The starting design was a 79-residue helical minibinder set against 3-deoxy-D-manno-octulosonate 8-phosphate phosphatase, a YrbI-family enzyme from Desulfosporosinus orientis. All structures and outcomes described here reflect how a structure prediction model saw the interface, and none was measured in a laboratory.

Target sequence: MVKLSMIVLDVDGTLTDGKITYGTGEAELKSFNIKDGLVIKAMQVIDLPVILLTGRKSDAVSRRGAELGCIVFDNVSDKVTVLKEICANRDIMLSEVLYIGDDLNDYAAMRLCGLRGCPSDAVEEICKISNFVSSKNGGDGAVREITEHYLRHADLWCTVLEHYNII

Starting binder sequence: QKPEKKLDIRSKYLRKIMKRLKSSDDEEEKEIYKKEFIEDYDEVMKYLRNNSDDKEYRKKFYERNEEERELVKEIRKEQ

Backbone model:
């Protein structure tokens, strides 16, 4: 049984398909998956923090994070330092963190975490360091599949099912 | 962001690992923390070497982290 204390999610290419659609003005549009959202929201029920850790700044990400009860760290160029600061402040060991990412800028932070997952379409270097590679692409339910996998292995999935009155 | 600030942040996490290791009563847990401590210490020292040329800061950094340095030596003797 694994210990899971925090989930850290990259956004572009992980929670999304990696496409950025520009609107008029400074608008950026992103599409998020509903099944990912449900499992992320459920983490509030079991008091398990979910961090969005992204190098971009976007109103869409801020809005999605607020909807799901996530803590958003955006415009981050040094994911390792930020991740270590979060862990130190929360008294969480990196061995207890699930990091889900898809591209080279996740590598340095992701490799430090004890639990690592990636979408099917993640770059080769990220797949190689992942403990679990989803059968689904980024933005198409990969985060849901990975998160559910690790919740089952941490013996936390039953608590989610209880919340929804399934068991 | 300045390397020294990043080093202060990174060493804070290193110290949290050390506290966990010293307070643990579980031998399996201790071995996990020892491994993480060595890896994190080595990463922090590599970052210091690569990102700080300030001789005065390096000296102060070593002095502030003497306990961590001695613990690394102790763990390595066991191996």
């Amino acid at each position: 049984m694994v210990k899971l204390s925090m989930i850290v999610l990259d956004v572009d290419g992980t929670l999304t398909d990696g496409k950025i659609t520009y609107g008029t003005g400074e608008a950026e549009l992103k599409s998020f998956n509903i099944k990912d959202g449900l499992v992320i929201k459920a983490m509030q029920v079991i008091d398990l923090p979910v961090i969005l850790l992204t190098g971009r700044k976007s109103d869409a990400v801020s809005r999605r994070g607020a909807e799901l009860g996530c803590i958003v760290f955006d415009n981050v160029s040094d994911k390792v330092t930020v991740l270590k600061e979060i862990c130190a402040n929360r008294d969480i060991m990196l061995s207890e963190v699930l990091y889900i990412g898809d591209d080279l800028n996740d590598y340095a932070a992701m490799r430090l975490c004890g639990l690592r997952g990636c979408p099917s379409d993640a770059v080769e270097e990220i797949c190689k360091i992942s403990n679990f590679v989803s059968s689904k692409n980024g933005g198409d339910g990969a985060v849901r599949e990975i998160t559910e996998h690790y919740l089952r292995h941490a013996d936390l999935w039953c608590t989610v099912l209880e919340h929804y009155n399934i068991i | 962001q300045k390397p020294e600030k990043k080093l202060d942040i990174r060493s804070k996490y290193l110290r949290k690992i050390m506290k966990r290791l010293k307070s643990s009563d579980d031998e399996e847990e201790k071995e996990i923390y020892k491994k993480e401590f060595i890896e994190d210490y080595d990463e922090v020292m590599k970052y210091l070497r690569n990102n700080s040329d300030d001789k005065e800061y390096r000296k102060k950094f070593y002095e502030r982290n003497e306990e961590e340095r001695e613990l690394v030596k102790e763990i390595r003797k066991e191996q």

The binder's first helix lay along a target helix and its flanking loops. Binder Lys6 and Arg10 formed salt bridges with target Asp78, and binder Ile9, Lys12, Tyr13 and Lys16 covered the stretch from target Thr81 to Asn89. Farther along, binder Ile17 and Arg20 met the target loop carrying Asp91 and Met93. From the second helix, binder Tyr33 and Glu36 also reached that loop, while Asp40 and Glu43 paired with target Lys84. Each mutant was built on, and compared with, the best design so far, called the incumbent.

R20L scored far below the incumbent. In the first helix, binder Arg20 had formed salt bridges with target Asp91 and Glu96, hydrogen-bonded to the Asp91 backbone and rested against Met93. The mutant could not be placed reliably on the target. Leucine is shorter and has no charge or side-chain hydrogen-bond donor, so the likely cause was the loss of a polar anchor on this acidic loop.

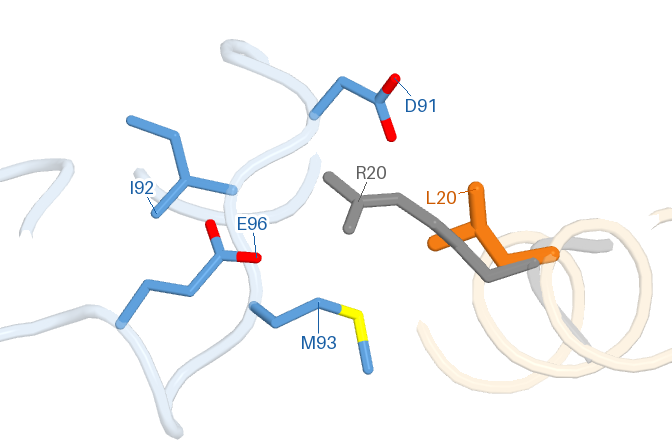
R20L overlaid on the earlier pose, with the old side chain in gray, the new one in orange and target Asp91, Ile92, Met93 and Glu96 in blue. These views use one predicted model apiece and draw its polar contacts as dashes; some don't hold up in repeat predictions, and the text doesn't count them.

With E36Y, predicted binding was much weaker. Binder Glu36, in the second helix, had lain against target Met93 and hydrogen-bonded to the backbone of Leu94. No dependable binding mode emerged for the mutant. A carboxylate is well suited to accepting a bond from an exposed backbone amide, and the bulkier tyrosine probably could not reproduce that geometry.

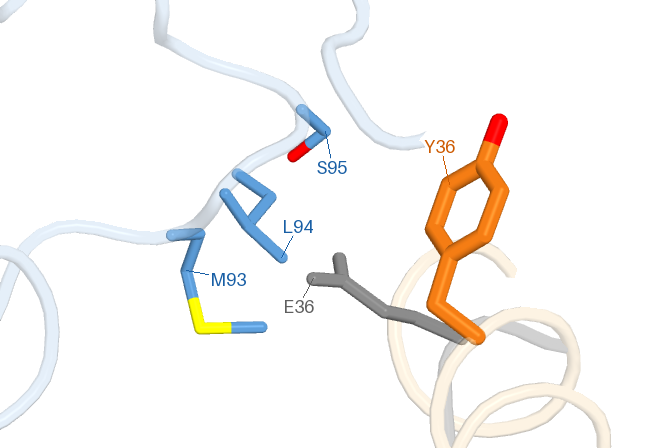
E36Y overlaid on the earlier pose, beside target Met93, Leu94 and Ser95.

The double mutant I9V/R10K showed a large decrease in predicted affinity. Binder Val9 still contacted target Thr81 and Glu85, as isoleucine had. Binder Lys10, however, lost arginine's salt bridge to target Asp78, its hydrogen bond to Thr81 and its packing against Val80 and Lys84, leaving only a positive charge near that of Lys84. This suggested that the reach and multiple donors of arginine mattered beyond its charge, although the smaller valine may have contributed.

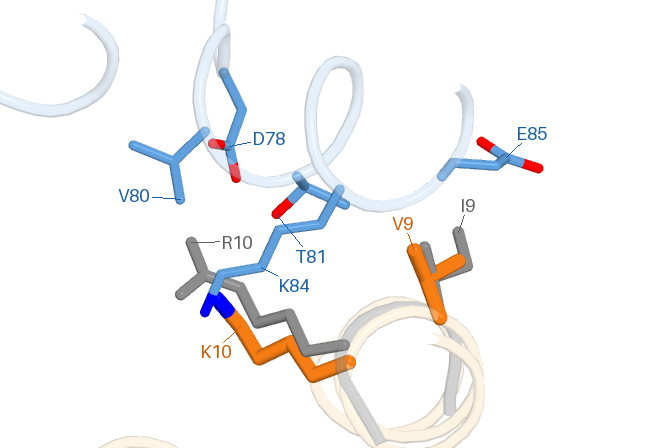
I9V/R10K with target Asp78, Val80, Thr81, Lys84 and Glu85.

I9Q was computed to be unfavorable. Binder Gln9 met the same target residues as isoleucine, Thr81 and Glu85, and binder Arg10 gained some packing against Thr81, so no lost contact explained the result. Possibly a branched, nonpolar side chain covered this face of the target helix better than a flexible amide that is costly to remove from water.

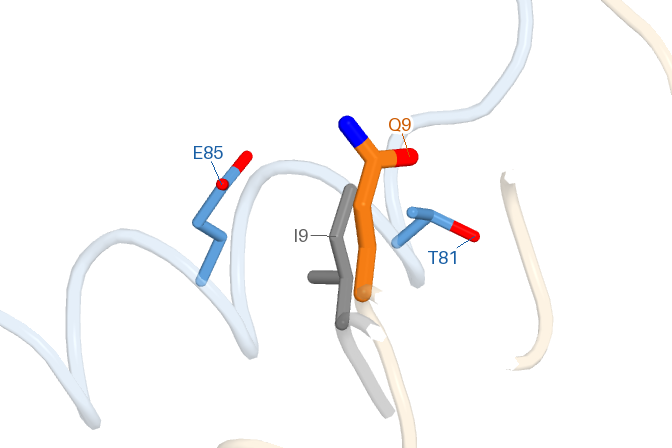
I9Q against target Thr81 and Glu85.

The predicted effect of K6V/I9K was strongly negative. Binder Lys6 had touched target Thr81 and formed a salt bridge with Asp78, while Ile9 had covered Thr81 and Glu85. The mutant's position on the target was uncertain. Lysine at position 9 put a charge on a nonpolar contact, and valine at position 6 is a relatively poor helix former, but their effects could not be separated.

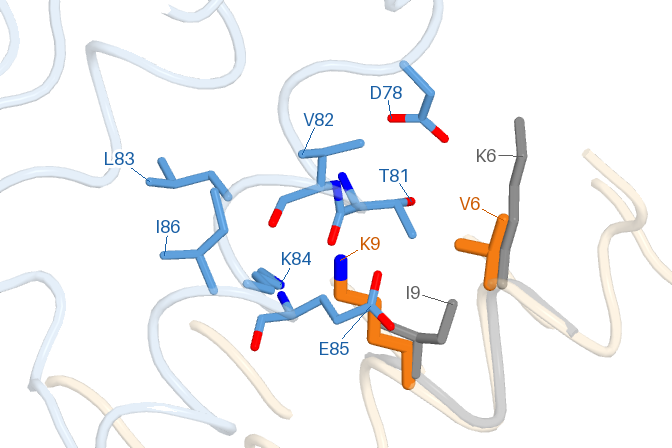
K6V/I9K overlaid on the earlier pose, near target Asp78, Thr81, Lys84 and Glu85.

Y13F/E36Y also fell far below the incumbent. Binder Tyr13 had nestled among target Lys84, Cys87, Ala88 and Leu94 and hydrogen-bonded to the Leu94 backbone. Phenylalanine lacks the hydroxyl for that bond, and the mutant had no well-defined docking arrangement. Because E36Y alone had done similar damage, the result did not establish how much the hydroxyl mattered.

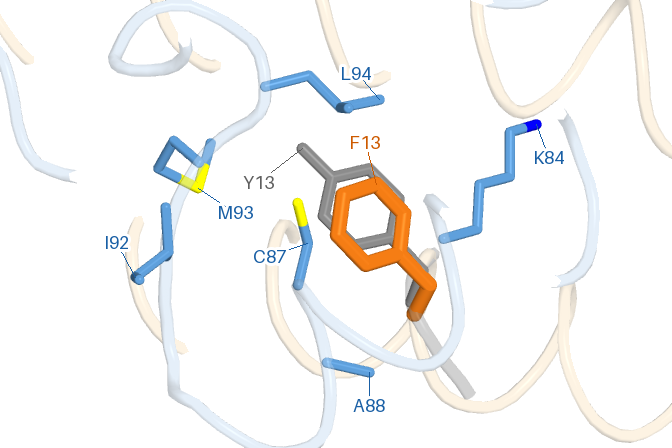
Y13F, from Y13F/E36Y, overlaid on the earlier pose among target Lys84, Cys87, Ala88 and Leu94.

For Y13Q/Y47K, predicted affinity decreased sharply. Glutamine removed the aromatic ring that binder Tyr13 had placed between the target's helix and loop, whereas binder Tyr47, in the second helix, had only grazed target Asp78. The complex could not be modelled with confidence. Loss of the central ring was the more plausible cause, though an effect of Y47K on the binder's own fold was not excluded.

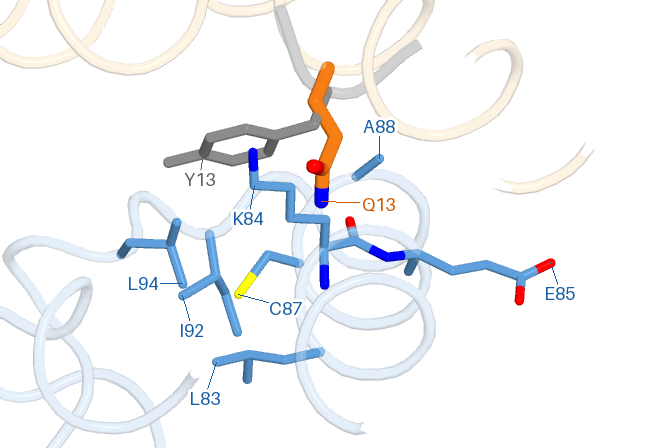
Y13Q, from Y13Q/Y47K, overlaid on the earlier pose among target Lys84, Cys87, Ala88 and Leu94.

K6S scored far above the incumbent and replaced it. Binder Ser6 kept the contact with target Thr81 but gave up lysine's packing and salt bridge with Asp78, so the contacts did not account for the gain. Binder Arg10 already paired with Asp78, and a second long, positive side chain may have added crowding for little return. A small polar residue near the start of the helix may have allowed a better fit.

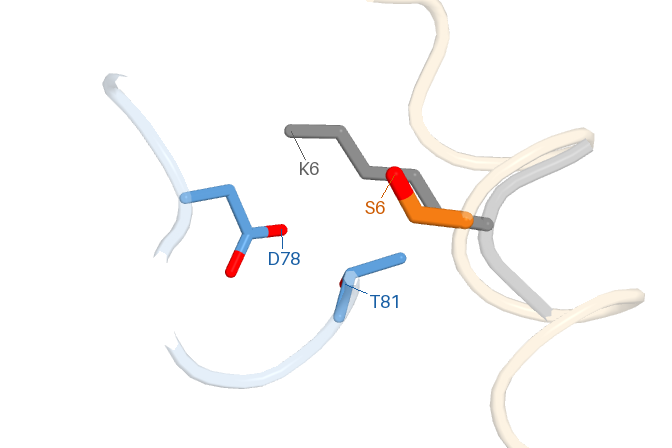
K6S beside target Asp78 and Thr81.

On this new background, I9N/R20F gave much weaker predicted binding. Asparagine replaced the nonpolar surface that binder Ile9 presented to target Thr81 and Glu85, and phenylalanine could not supply the bonds from binder Arg20 to target Asp91 and Glu96. No trustworthy placement was found. Each mutation resembled an earlier unfavorable one, I9Q or R20L, so both may have contributed.

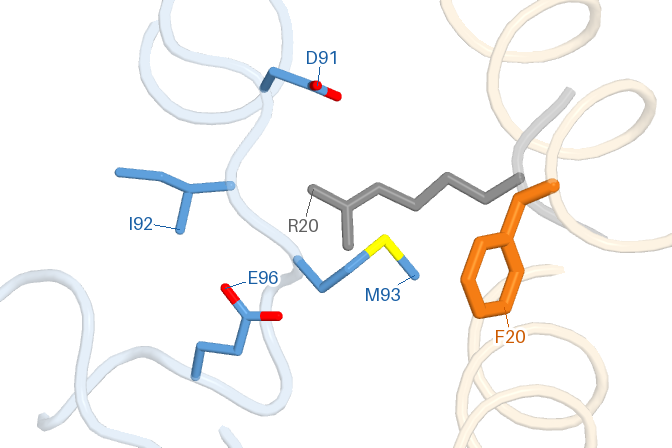
R20F, from I9N/R20F, overlaid on the earlier pose near target Asp91, Ile92, Met93 and Glu96.

The predicted effect of K12T/E43V was negative. Binder Lys12 had lain against target Ala88 and hydrogen-bonded to Asn89, but threonine only brushed Ala88. In the second helix, binder Val43 lost glutamate's salt bridge with target Lys84 and made just marginal contact with Lys84 and Leu112. Both replacements were shorter, beta-branched residues, so lost polar contacts or less stable helices could have been responsible.

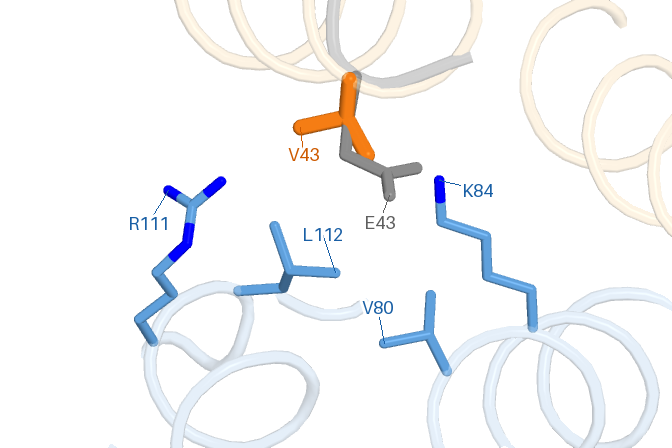
E43V, from K12T/E43V, with target Val80, Lys84, Arg111 and Leu112.

R10F/E36R was computed to be highly unfavorable. Binder Arg10 had bonded to target Asp78 and Thr81, and in the incumbent, binder Glu36 touched target Met93 and hydrogen-bonded to Ser95. The mutant did not settle into a reliable pose. Phenylalanine could form neither of arginine's bonds, and arginine at position 36 replaced an acceptor with a donor of opposite charge, so polar attachments were probably lost at both ends of the site.

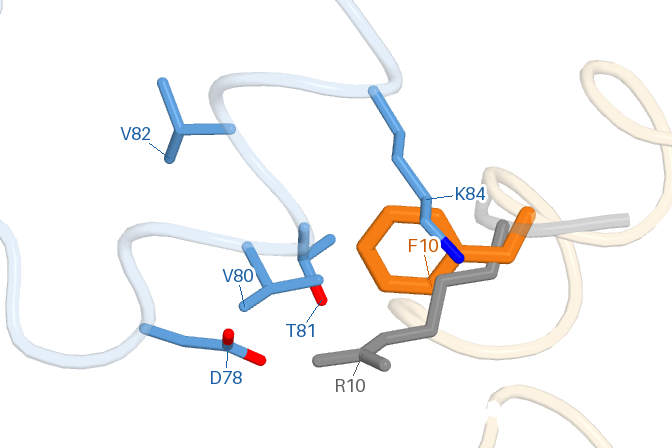
R10F, from R10F/E36R, overlaid on the earlier pose near target Asp78, Val80, Thr81 and Lys84.

I17V/D40N left predicted affinity essentially unchanged, and the incumbent was retained. Binder Val17 still met target Met93, and binder Asn40 made a hydrogen bond to target Lys84 in place of aspartate's salt bridge. Binder Glu36 gained packing and a backbone hydrogen bond at target Leu94, and binder Lys16 reached target Met93. Meanwhile, binder Lys12 and Tyr13 lost contact with target Ala88, and Lys12 also let go of target Asn89. These gains and losses may have cancelled.

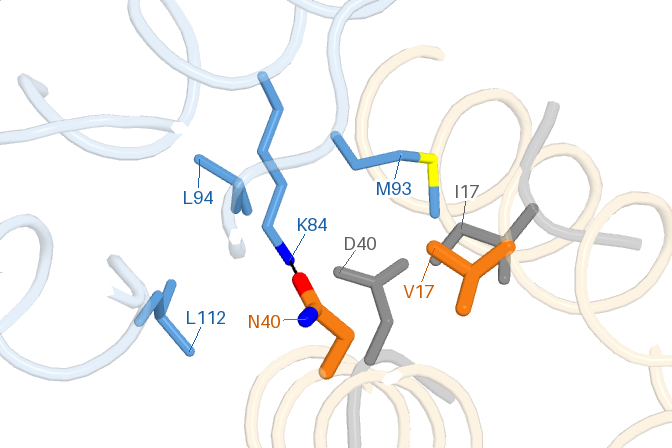
I17V/D40N with target Lys84, Met93, Leu94 and Leu112.

Q1R/R10W scored below the incumbent. At the binder's N-terminus, Gln1 had only skimmed target Thr81, whereas Arg1 formed a salt bridge with Asp78. Binder Trp10 lay against target Val80, Thr81 and Lys84 and kept a hydrogen bond to Thr81, but lost the Asp78 salt bridge. Binder Ser6 exchanged its packing for hydrogen bonds to target Asp78 and Thr81, and binder Glu43 switched from target Lys84 to Arg111. A salt bridge from a flexible terminus may have been a poor substitute for one held on the helix.

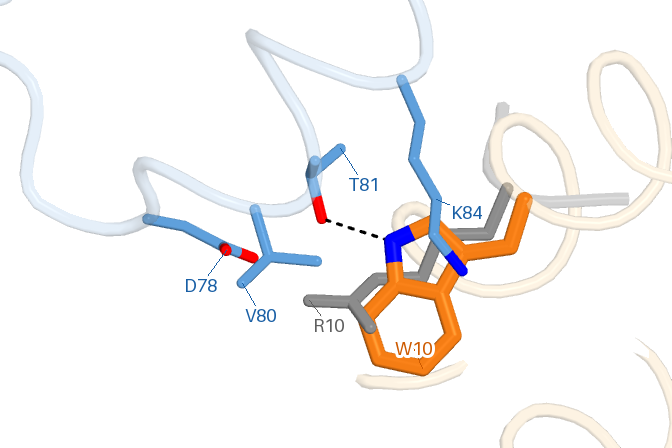
R10W, from Q1R/R10W, with target Asp78, Val80, Thr81 and Lys84.

With I17V/E39L, predicted affinity increased, and this mutant became the incumbent. Binder Val17 preserved the contact with target Met93. Binder Glu39, in the second helix, had had no consistent partner, and leucine there lightly touched target Arg111 and Leu112. Binder Glu36 again gained packing and a backbone hydrogen bond at target Leu94. Binder Ile9 picked up the packing against target Lys84 that binder Arg10 lost, and binder Lys12 released target Ala88 and Asn89. The binder may have seated better on the loop, helped by leucine's nonpolar surface and helix preference, but neither mutation was tested alone.

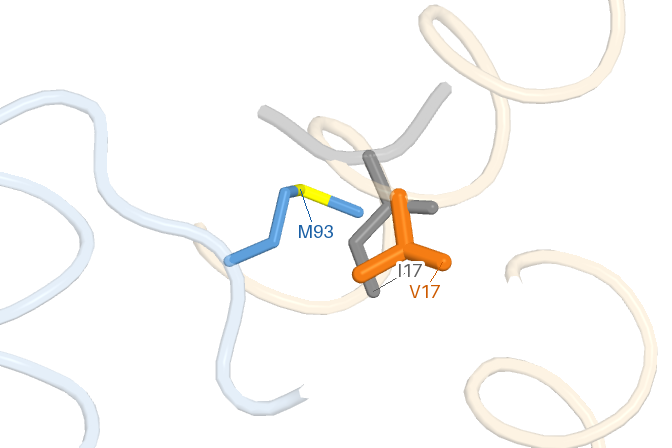
I17V, from I17V/E39L, against target Met93.

K73E had no appreciable predicted effect and was not carried forward. Binder position 73 lay in the third helix, and neither lysine nor glutamate made a persistent contact with the target, which presumably explained why the charge reversal was tolerated.

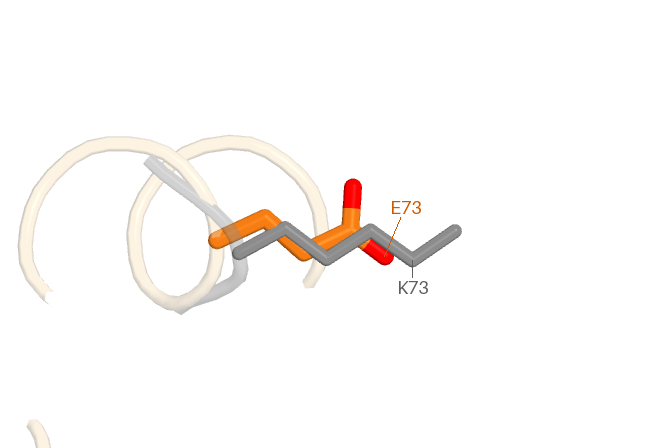
K73E, with no target residue near enough to be drawn.

The best design overall was K6S/I17V/E39L, which scored far above the starting design and had a confidently predicted interface.

Final binder sequence: QKPEKSLDIRSKYLRKVMKRLKSSDDEEEKEIYKKEFILDYDEVMKYLRNNSDDKEYRKKFYERNEEERELVKEIRKEQ

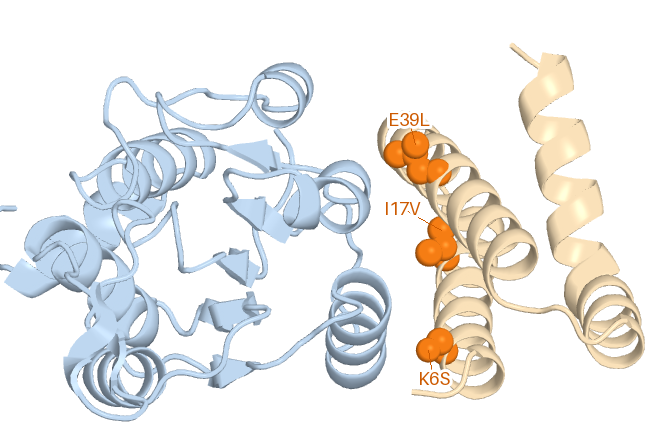
The final complex, with the target in pale blue, the binder in pale orange and the side chains that differ from the start as orange spheres.

Taken together, the predictions favored a central packing patch flanked by polar anchors. At one end, they favored arginine at binder position 10, bonding to target Asp78 and Thr81, with a small serine at position 6 and nonpolar isoleucine at position 9. In the middle, binder Tyr13 filled the space among target Lys84, Cys87, Ala88 and Leu94, although it was never mutated alone. At the other end, the target loop was best served by arginine at binder position 20 for its Asp91 and glutamate at position 36 for its Leu94 backbone and Ser95, while binder Val17 and Tyr33 covered target Met93. Binder Asp40 and Glu43 complemented target Lys84, though asparagine at position 40 appeared tolerable, and leucine at position 39 was favored together with Val17. The predictions argued against nonpolar replacements for either anchoring arginine, bulky residues at position 36, polar residues at position 9 and, less certainly, lysine at position 10 or loss of the ring at position 13.